Substitutions in a nanobody against fluoroacetyl-CoA thioesterase

The target was a bacterial fluoroacetyl-CoA thioesterase.

Target sequence: MSLSDLRPGDSAVGALVVQTEHLASAITAGAPEAFSTPALVALVERTAAEWLKAHLAPGHMTVGTAMVVNHTAPTPRGMEVRAEVTITSIDDRRIEFEWVAHDEREKIGHGTHQRAVVEASRFAARLAEKSR

Starting nanobody, numbered sequentially along the chain: EVQLVESGGGLVQPGGSLRLSCAASGFTLSDYKMSWVRQAPGKGLEWIGRIFYTGTTNYNPSLKSLVTISRDNSKNTLYLQMNSLRAEDTATYYCARNALFRSYAFDIWGQGTTVTVSS

All structures and binding outcomes here were predicted by computer, not measured.

Round 1. Leu100Pro, in CDR3, was predicted to bind more weakly than the starting design, which remained the template. The leucine had only grazed target His102, yet the proline variant could not be placed reliably on the target. Proline restricts the backbone, so it may have distorted the loop.

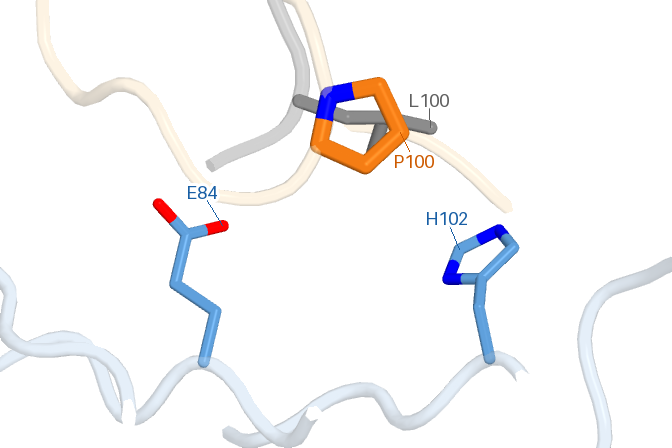
Leu100Pro near target Glu84 and His102, with the old side chain in gray, the new one in orange and target residues in blue. Here and below, any dashes link polar atoms that lie close in one sampled model; the description keeps to bonds found in a majority of the models.

Round 2. Lys33Leu in CDR1 and Tyr104Gln in CDR3 together gave an expected weaker binder. Lys33 had formed a salt bridge with target Glu84 and a hydrogen bond to Thr86, while Tyr104 had rested on target Gly9 and hydrogen-bonded to Asp10. No dependable binding arrangement emerged. Leucine cannot replace a salt bridge, but either substitution could have caused the decline.

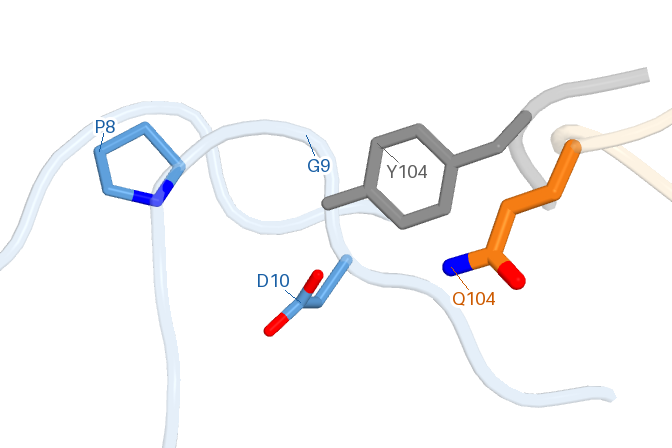
Tyr104Gln beside target Pro8, Gly9 and Asp10.

Round 3. With Thr54Arg in CDR2 and Phe101Tyr in CDR3, predicted binding was weaker. Thr54 had hydrogen-bonded to target Glu98. Phe101 had nestled against target Val13, Arg82, Ala83, Glu84 and His102, with a backbone hydrogen bond to Glu84. The variant's placement was uncertain, and the two effects could not be separated.

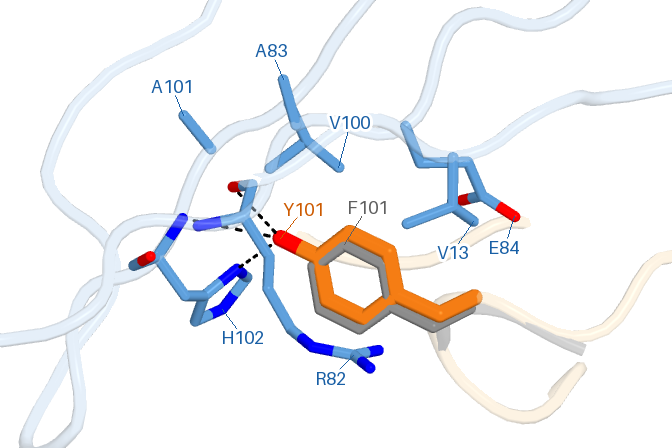
Phe101Tyr among target Val13, Arg82, Ala83, Glu84 and His102.

Round 4. Phe101Asp alone was predicted to bind more weakly, and the template stayed unchanged. The model found no convincing complex. Aspartate removed the ring's broad contact with the target strands and would bring a negative charge near target Glu84, both plausible costs.

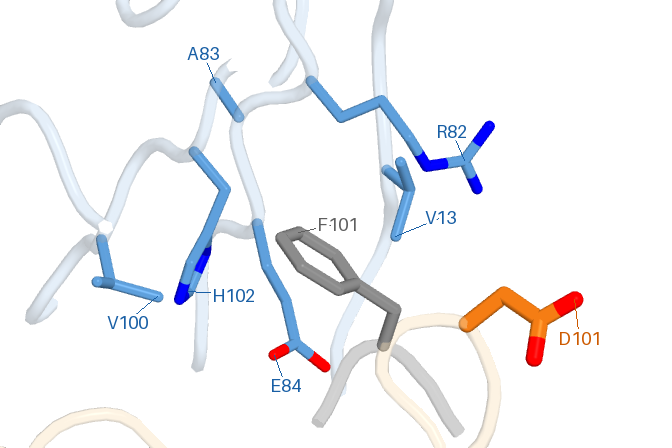
Phe101Asp with target Val13, Arg82, Glu84 and His102.

Round 5. Thr54Leu was expected to be a much stronger binder and became the template. Leucine gave up threonine's side-chain hydrogen bond to target Glu98, kept the backbone one, and lay against Glu98 and Gly111. Nearby, binder Thr56 gained contact with target Thr88 and a hydrogen bond to Glu98. The benefit may therefore have come from better seating of CDR2 as well as from the larger nonpolar side chain.

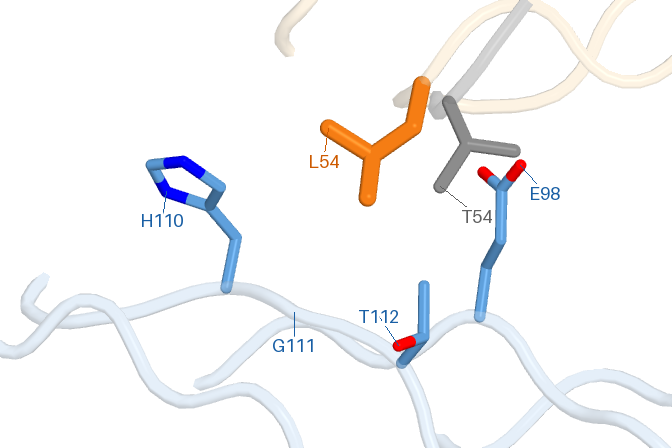
Thr54Leu beside target Glu98, His110, Gly111 and Thr112.

Round 6. Combining Asp31Gln in CDR1 with Phe101Ala made predicted binding far weaker. Asp31 had formed a salt bridge with target Lys107, which neutral glutamine cannot reproduce, and alanine offers little of phenylalanine's packing surface. The variant had no reliable position on the target, and either loss could have contributed.

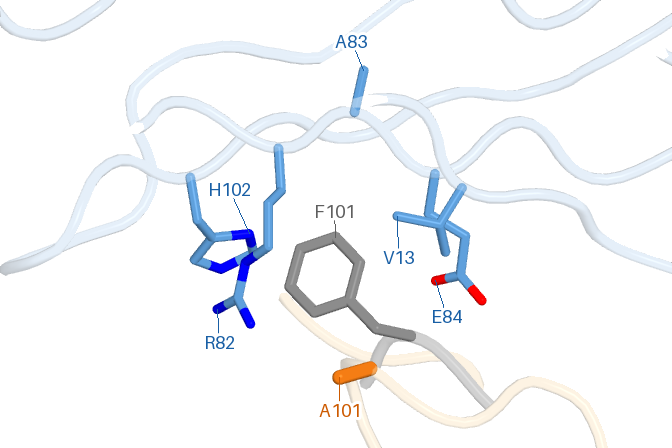
Phe101Ala among target Val13, Arg82, Ala83, Glu84 and His102.

Round 7. Ser103Gln with Tyr104Asn, both in CDR3, left predicted binding about the same, so the template was kept. Serine's hydrogen bond to target Ser11 gave way to glancing contact with Asp10 and Ser11. Asn104 made no lasting contact, whereas tyrosine had engaged target Gly9 and Asp10. These losses did not explain the unchanged result, though they suggested that the original contacts were dispensable.

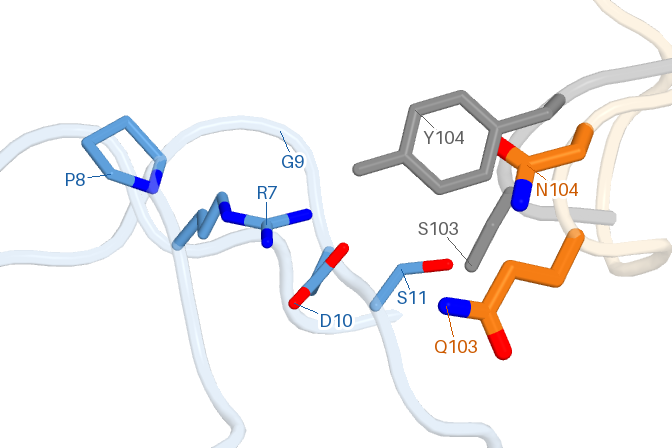
Ser103Gln and Tyr104Asn along the target stretch from Arg7 to Ser11.

Round 8. The variant carrying Tyr53Met in CDR2 and Tyr104Arg was predicted to bind more tightly, and both substitutions were carried forward. Met53 kept the backbone hydrogen bond to target Glu98 and lay against Glu98 and Val100, losing tyrosine's contacts with Glu84 and Trp99. Arg104 replaced hydrogen bonding to target Asp10 with a salt bridge. That charge pairing plausibly helped, but neither substitution was tested alone. Binder Phe52 also reached target Pro8, while Leu54 and Thr56 lost the packing gained in round 5.

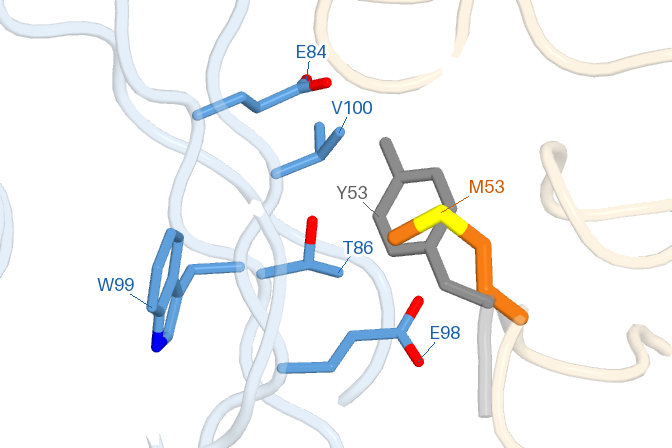
Tyr53Met near target Glu84, Thr86, Glu98, Trp99 and Val100.

Round 9. Phe101Val was expected to be a far weaker binder. The ring had spanned target Val13, Arg82, Ala83, Glu84, Val100 and His102, and with valine no trustworthy complex was found. Hydrophobicity alone seemed insufficient: a short, branched side chain probably could not cover this patch.

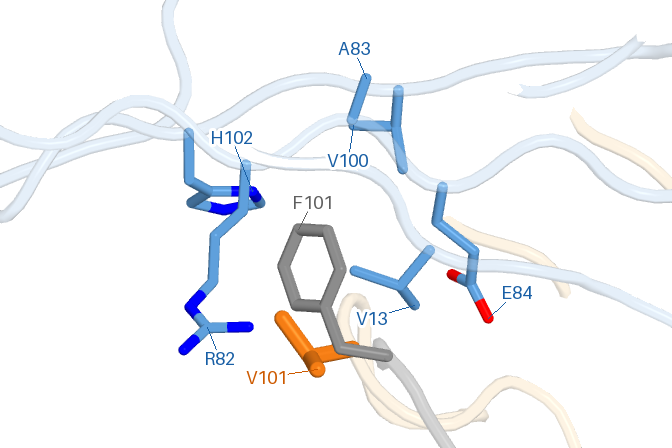
Phe101Val among target Val13, Arg82, Glu84, Val100 and His102.

Round 10. Predicted binding weakened sharply with Met53Lys. Methionine had rested against target Glu98 and Val100, whereas the lysine variant could not be positioned with confidence. Despite the nearby glutamate, this site may favor nonpolar packing and penalize a charge partly shielded from water.

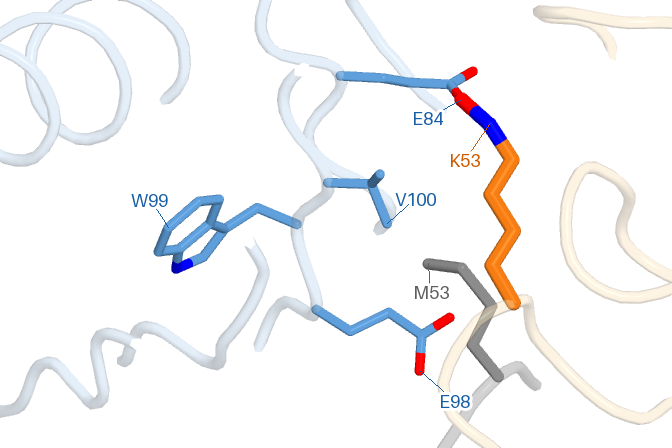
Met53Lys near target Glu84, Glu98, Trp99 and Val100.

Round 11. Asp31Trp was predicted to bind much more weakly. It removed the charge that paired with target Lys107 and left the binding arrangement unresolved. As in round 6, the result was consistent with a useful salt bridge, although tryptophan's bulk could also have interfered.

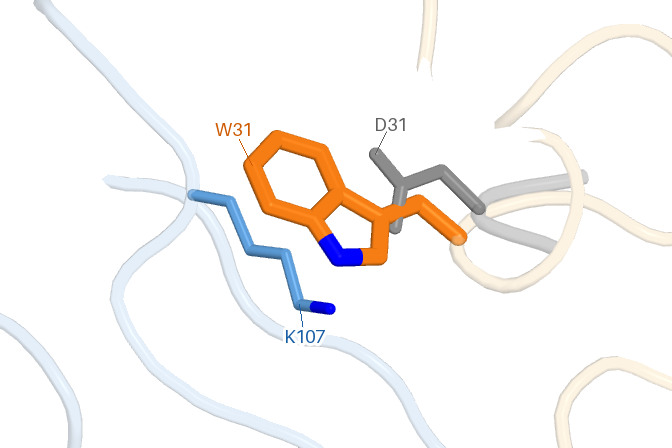
Asp31Trp beside target Lys107.

Round 12. Thr56Lys, in CDR2, gave an expected stronger binder and became the new template. By this stage threonine only brushed target Thr88. The longer, positively charged lysine reached target Glu96 and formed a salt bridge, the likely source of the gain.

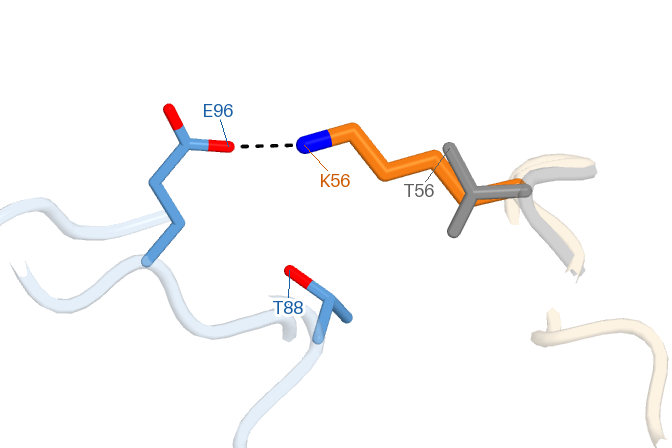
Thr56Lys with target Thr88 and Glu96.

Round 13. Ser103Leu and Arg104Lys together weakened predicted binding. Leucine still lay against target Ser11 but lost serine's hydrogen bond to its backbone, while lysine preserved the salt bridge with target Asp10. The missing bond or lysine's different geometry might have mattered, though round 7 had tolerated losing the serine in another combination.

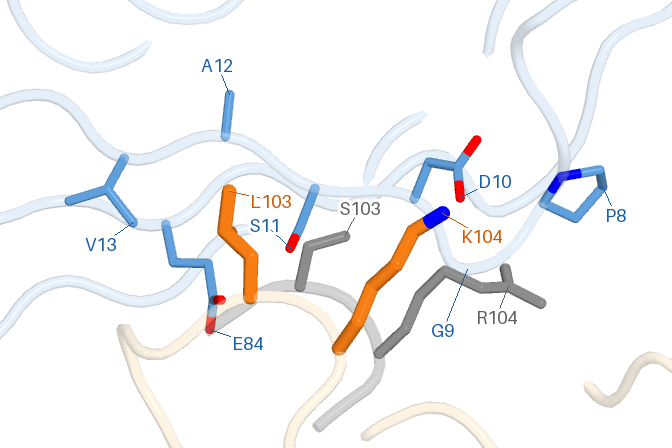
Ser103Leu and Arg104Lys near target Gly9, Asp10, Ser11 and Val13.

Round 14. Ser103Thr was predicted to bind about as tightly as the template and was not adopted. Threonine, which also carries a hydroxyl, kept both the packing against target Ser11 and the hydrogen bond to its backbone. Binder Arg104 came close to the similarly charged target Arg7, with no evident net cost.

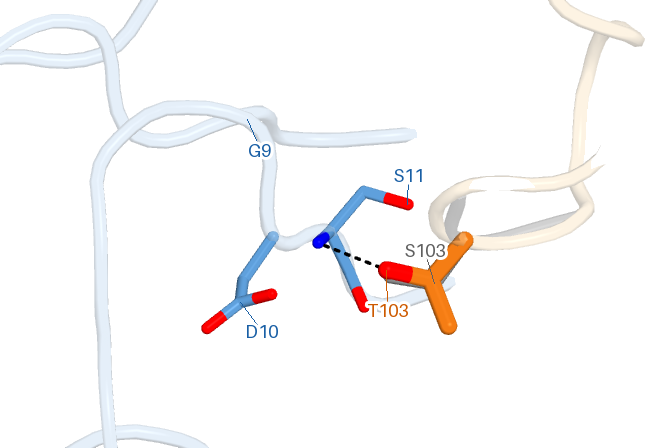
Ser103Thr beside target Gly9, Asp10 and Ser11.

Round 15. A weaker binder was expected from Arg50Lys in CDR2 combined with Arg102Lys in CDR3. Arg50 had hydrogen-bonded to the backbone of target Pro8, whereas the shorter lysine merely skimmed Gly9. Binder position 102 made only marginal contact before and after, and Arg104 again approached target Arg7. The lost hydrogen bond was a reasonable explanation, but it was not isolated.

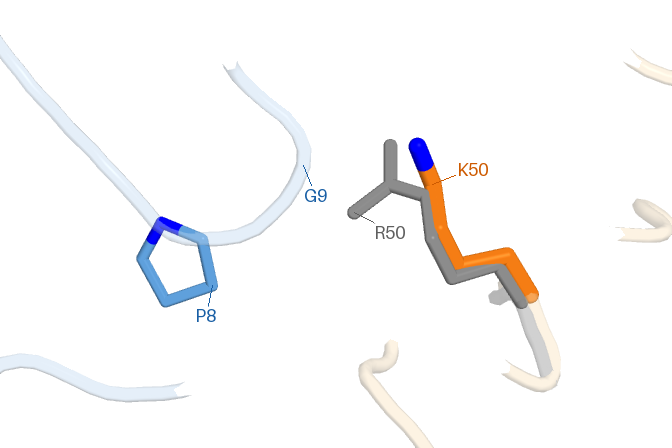
Arg50Lys beside target Pro8 and Gly9.

Round 16. Met53Asn was predicted to bind more weakly. The backbone hydrogen bond to target Glu98 survived, but the shorter, polar side chain lost methionine's packing against Glu98 and Val100. Binder Leu54 settled back against target Glu98, apparently without making up the difference.

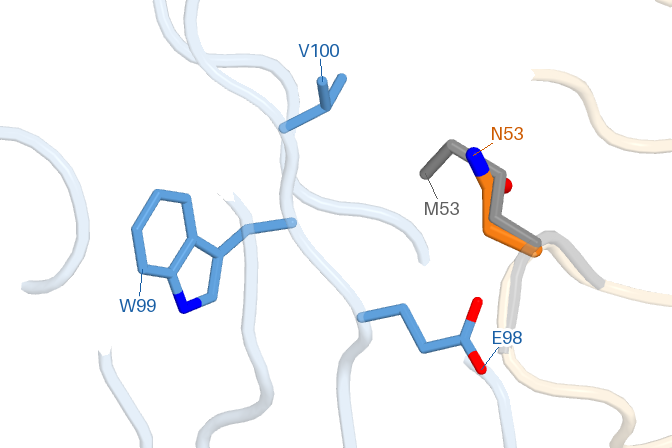
Met53Asn near target Glu98, Trp99 and Val100.

Round 17. Pairing Met53Asn with Leu100Trp made predicted binding far weaker than the template's. Asn53 and Leu54 behaved as in round 16, while tryptophan pressed against target His102 and Lys107 where leucine had made little contact. However, binder Lys33 lost its packing against target Thr86, Phe52 its packing against target Glu98, and Ser103 its hydrogen bond to target Ser11. Comparison with Met53Asn alone suggested that tryptophan added a penalty, perhaps by displacing the surrounding loops.

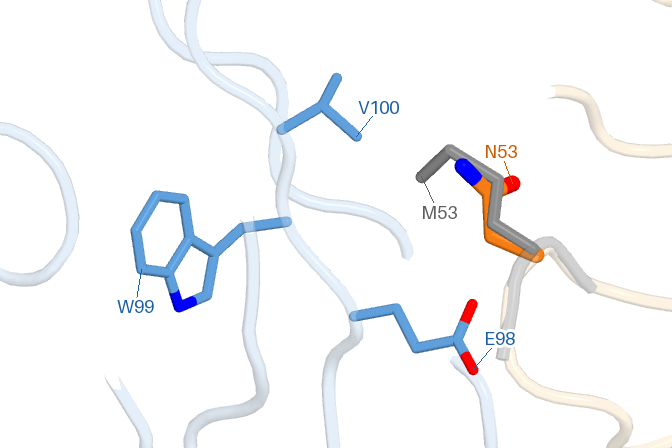
Met53Asn in the double variant, with target Glu98, Trp99 and Val100.

Round 18. Phe52His, in CDR2, was expected to be a much weaker binder. Phenylalanine had covered target Pro8, Gly9, Thr86, Thr88 and Glu98, and the histidine variant yielded no dependable complex. A smaller, more polar ring probably suited that surface poorly.

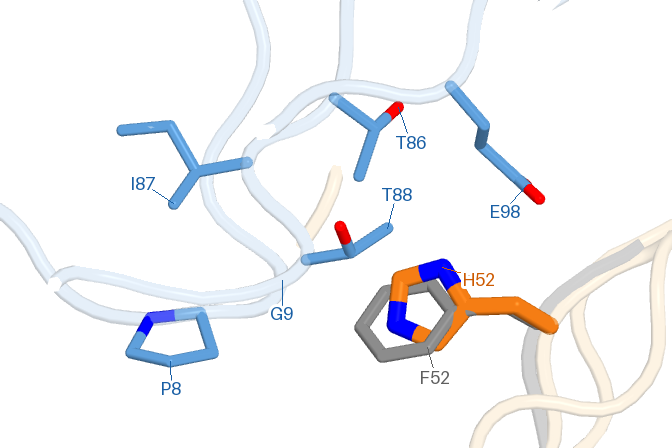
Phe52His, laid onto the template's pose, with target Pro8, Gly9, Thr86, Thr88 and Glu98.

The best design overall was the template from round 12, carrying Tyr53Met, Thr54Leu, Thr56Lys and Tyr104Arg. It was predicted to bind far more tightly than the starting nanobody, and its interface was modelled with confidence.

Final sequence: EVQLVESGGGLVQPGGSLRLSCAASGFTLSDYKMSWVRQAPGKGLEWIGRIFMLGKTNYNPSLKSLVTISRDNSKNTLYLQMNSLRAEDTATYYCARNALFRSRAFDIWGQGTTVTVSS

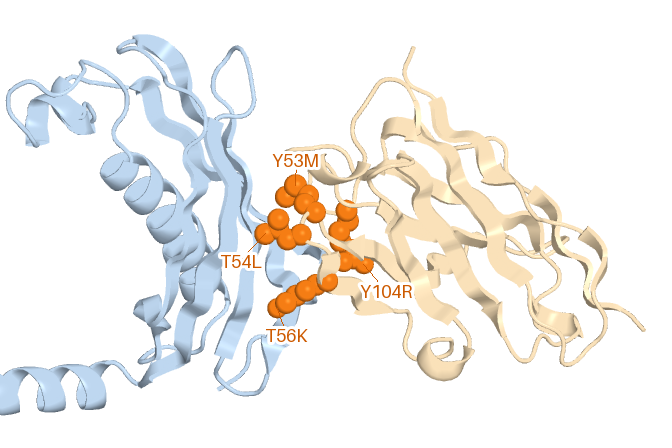
The whole final complex, with the target in pale blue, the binder in pale orange and side chains that differ from the start as orange spheres.

On this mostly strand-built face of the target, the predictions favored nonpolar packing supported by complementary charges. Binder Phe52 and Phe101 made the broadest contacts, and every variant replacing either fared worse. Position 53 suited methionine, lying against target Glu98 and Val100. Leucine at 54 brought the largest predicted gain, although only its backbone hydrogen bond to target Glu98 persisted in the final model.

Around these, the favored salt bridges joined binder Asp31 to target Lys107, and binder Lys33, Lys56 and Arg104 to target Glu84, Glu96 and Asp10, respectively. Support was most direct for Asp31 and Lys56, whose positions were changed alone. Binder Arg50 and a small hydroxyl residue at 103, serine or threonine, supplied hydrogen bonds to the target backbone.

The predictions argued against shrinking or charging binder position 101, histidine at 52, lysine or asparagine at 53, tryptophan at 31, and proline or probably tryptophan at 100.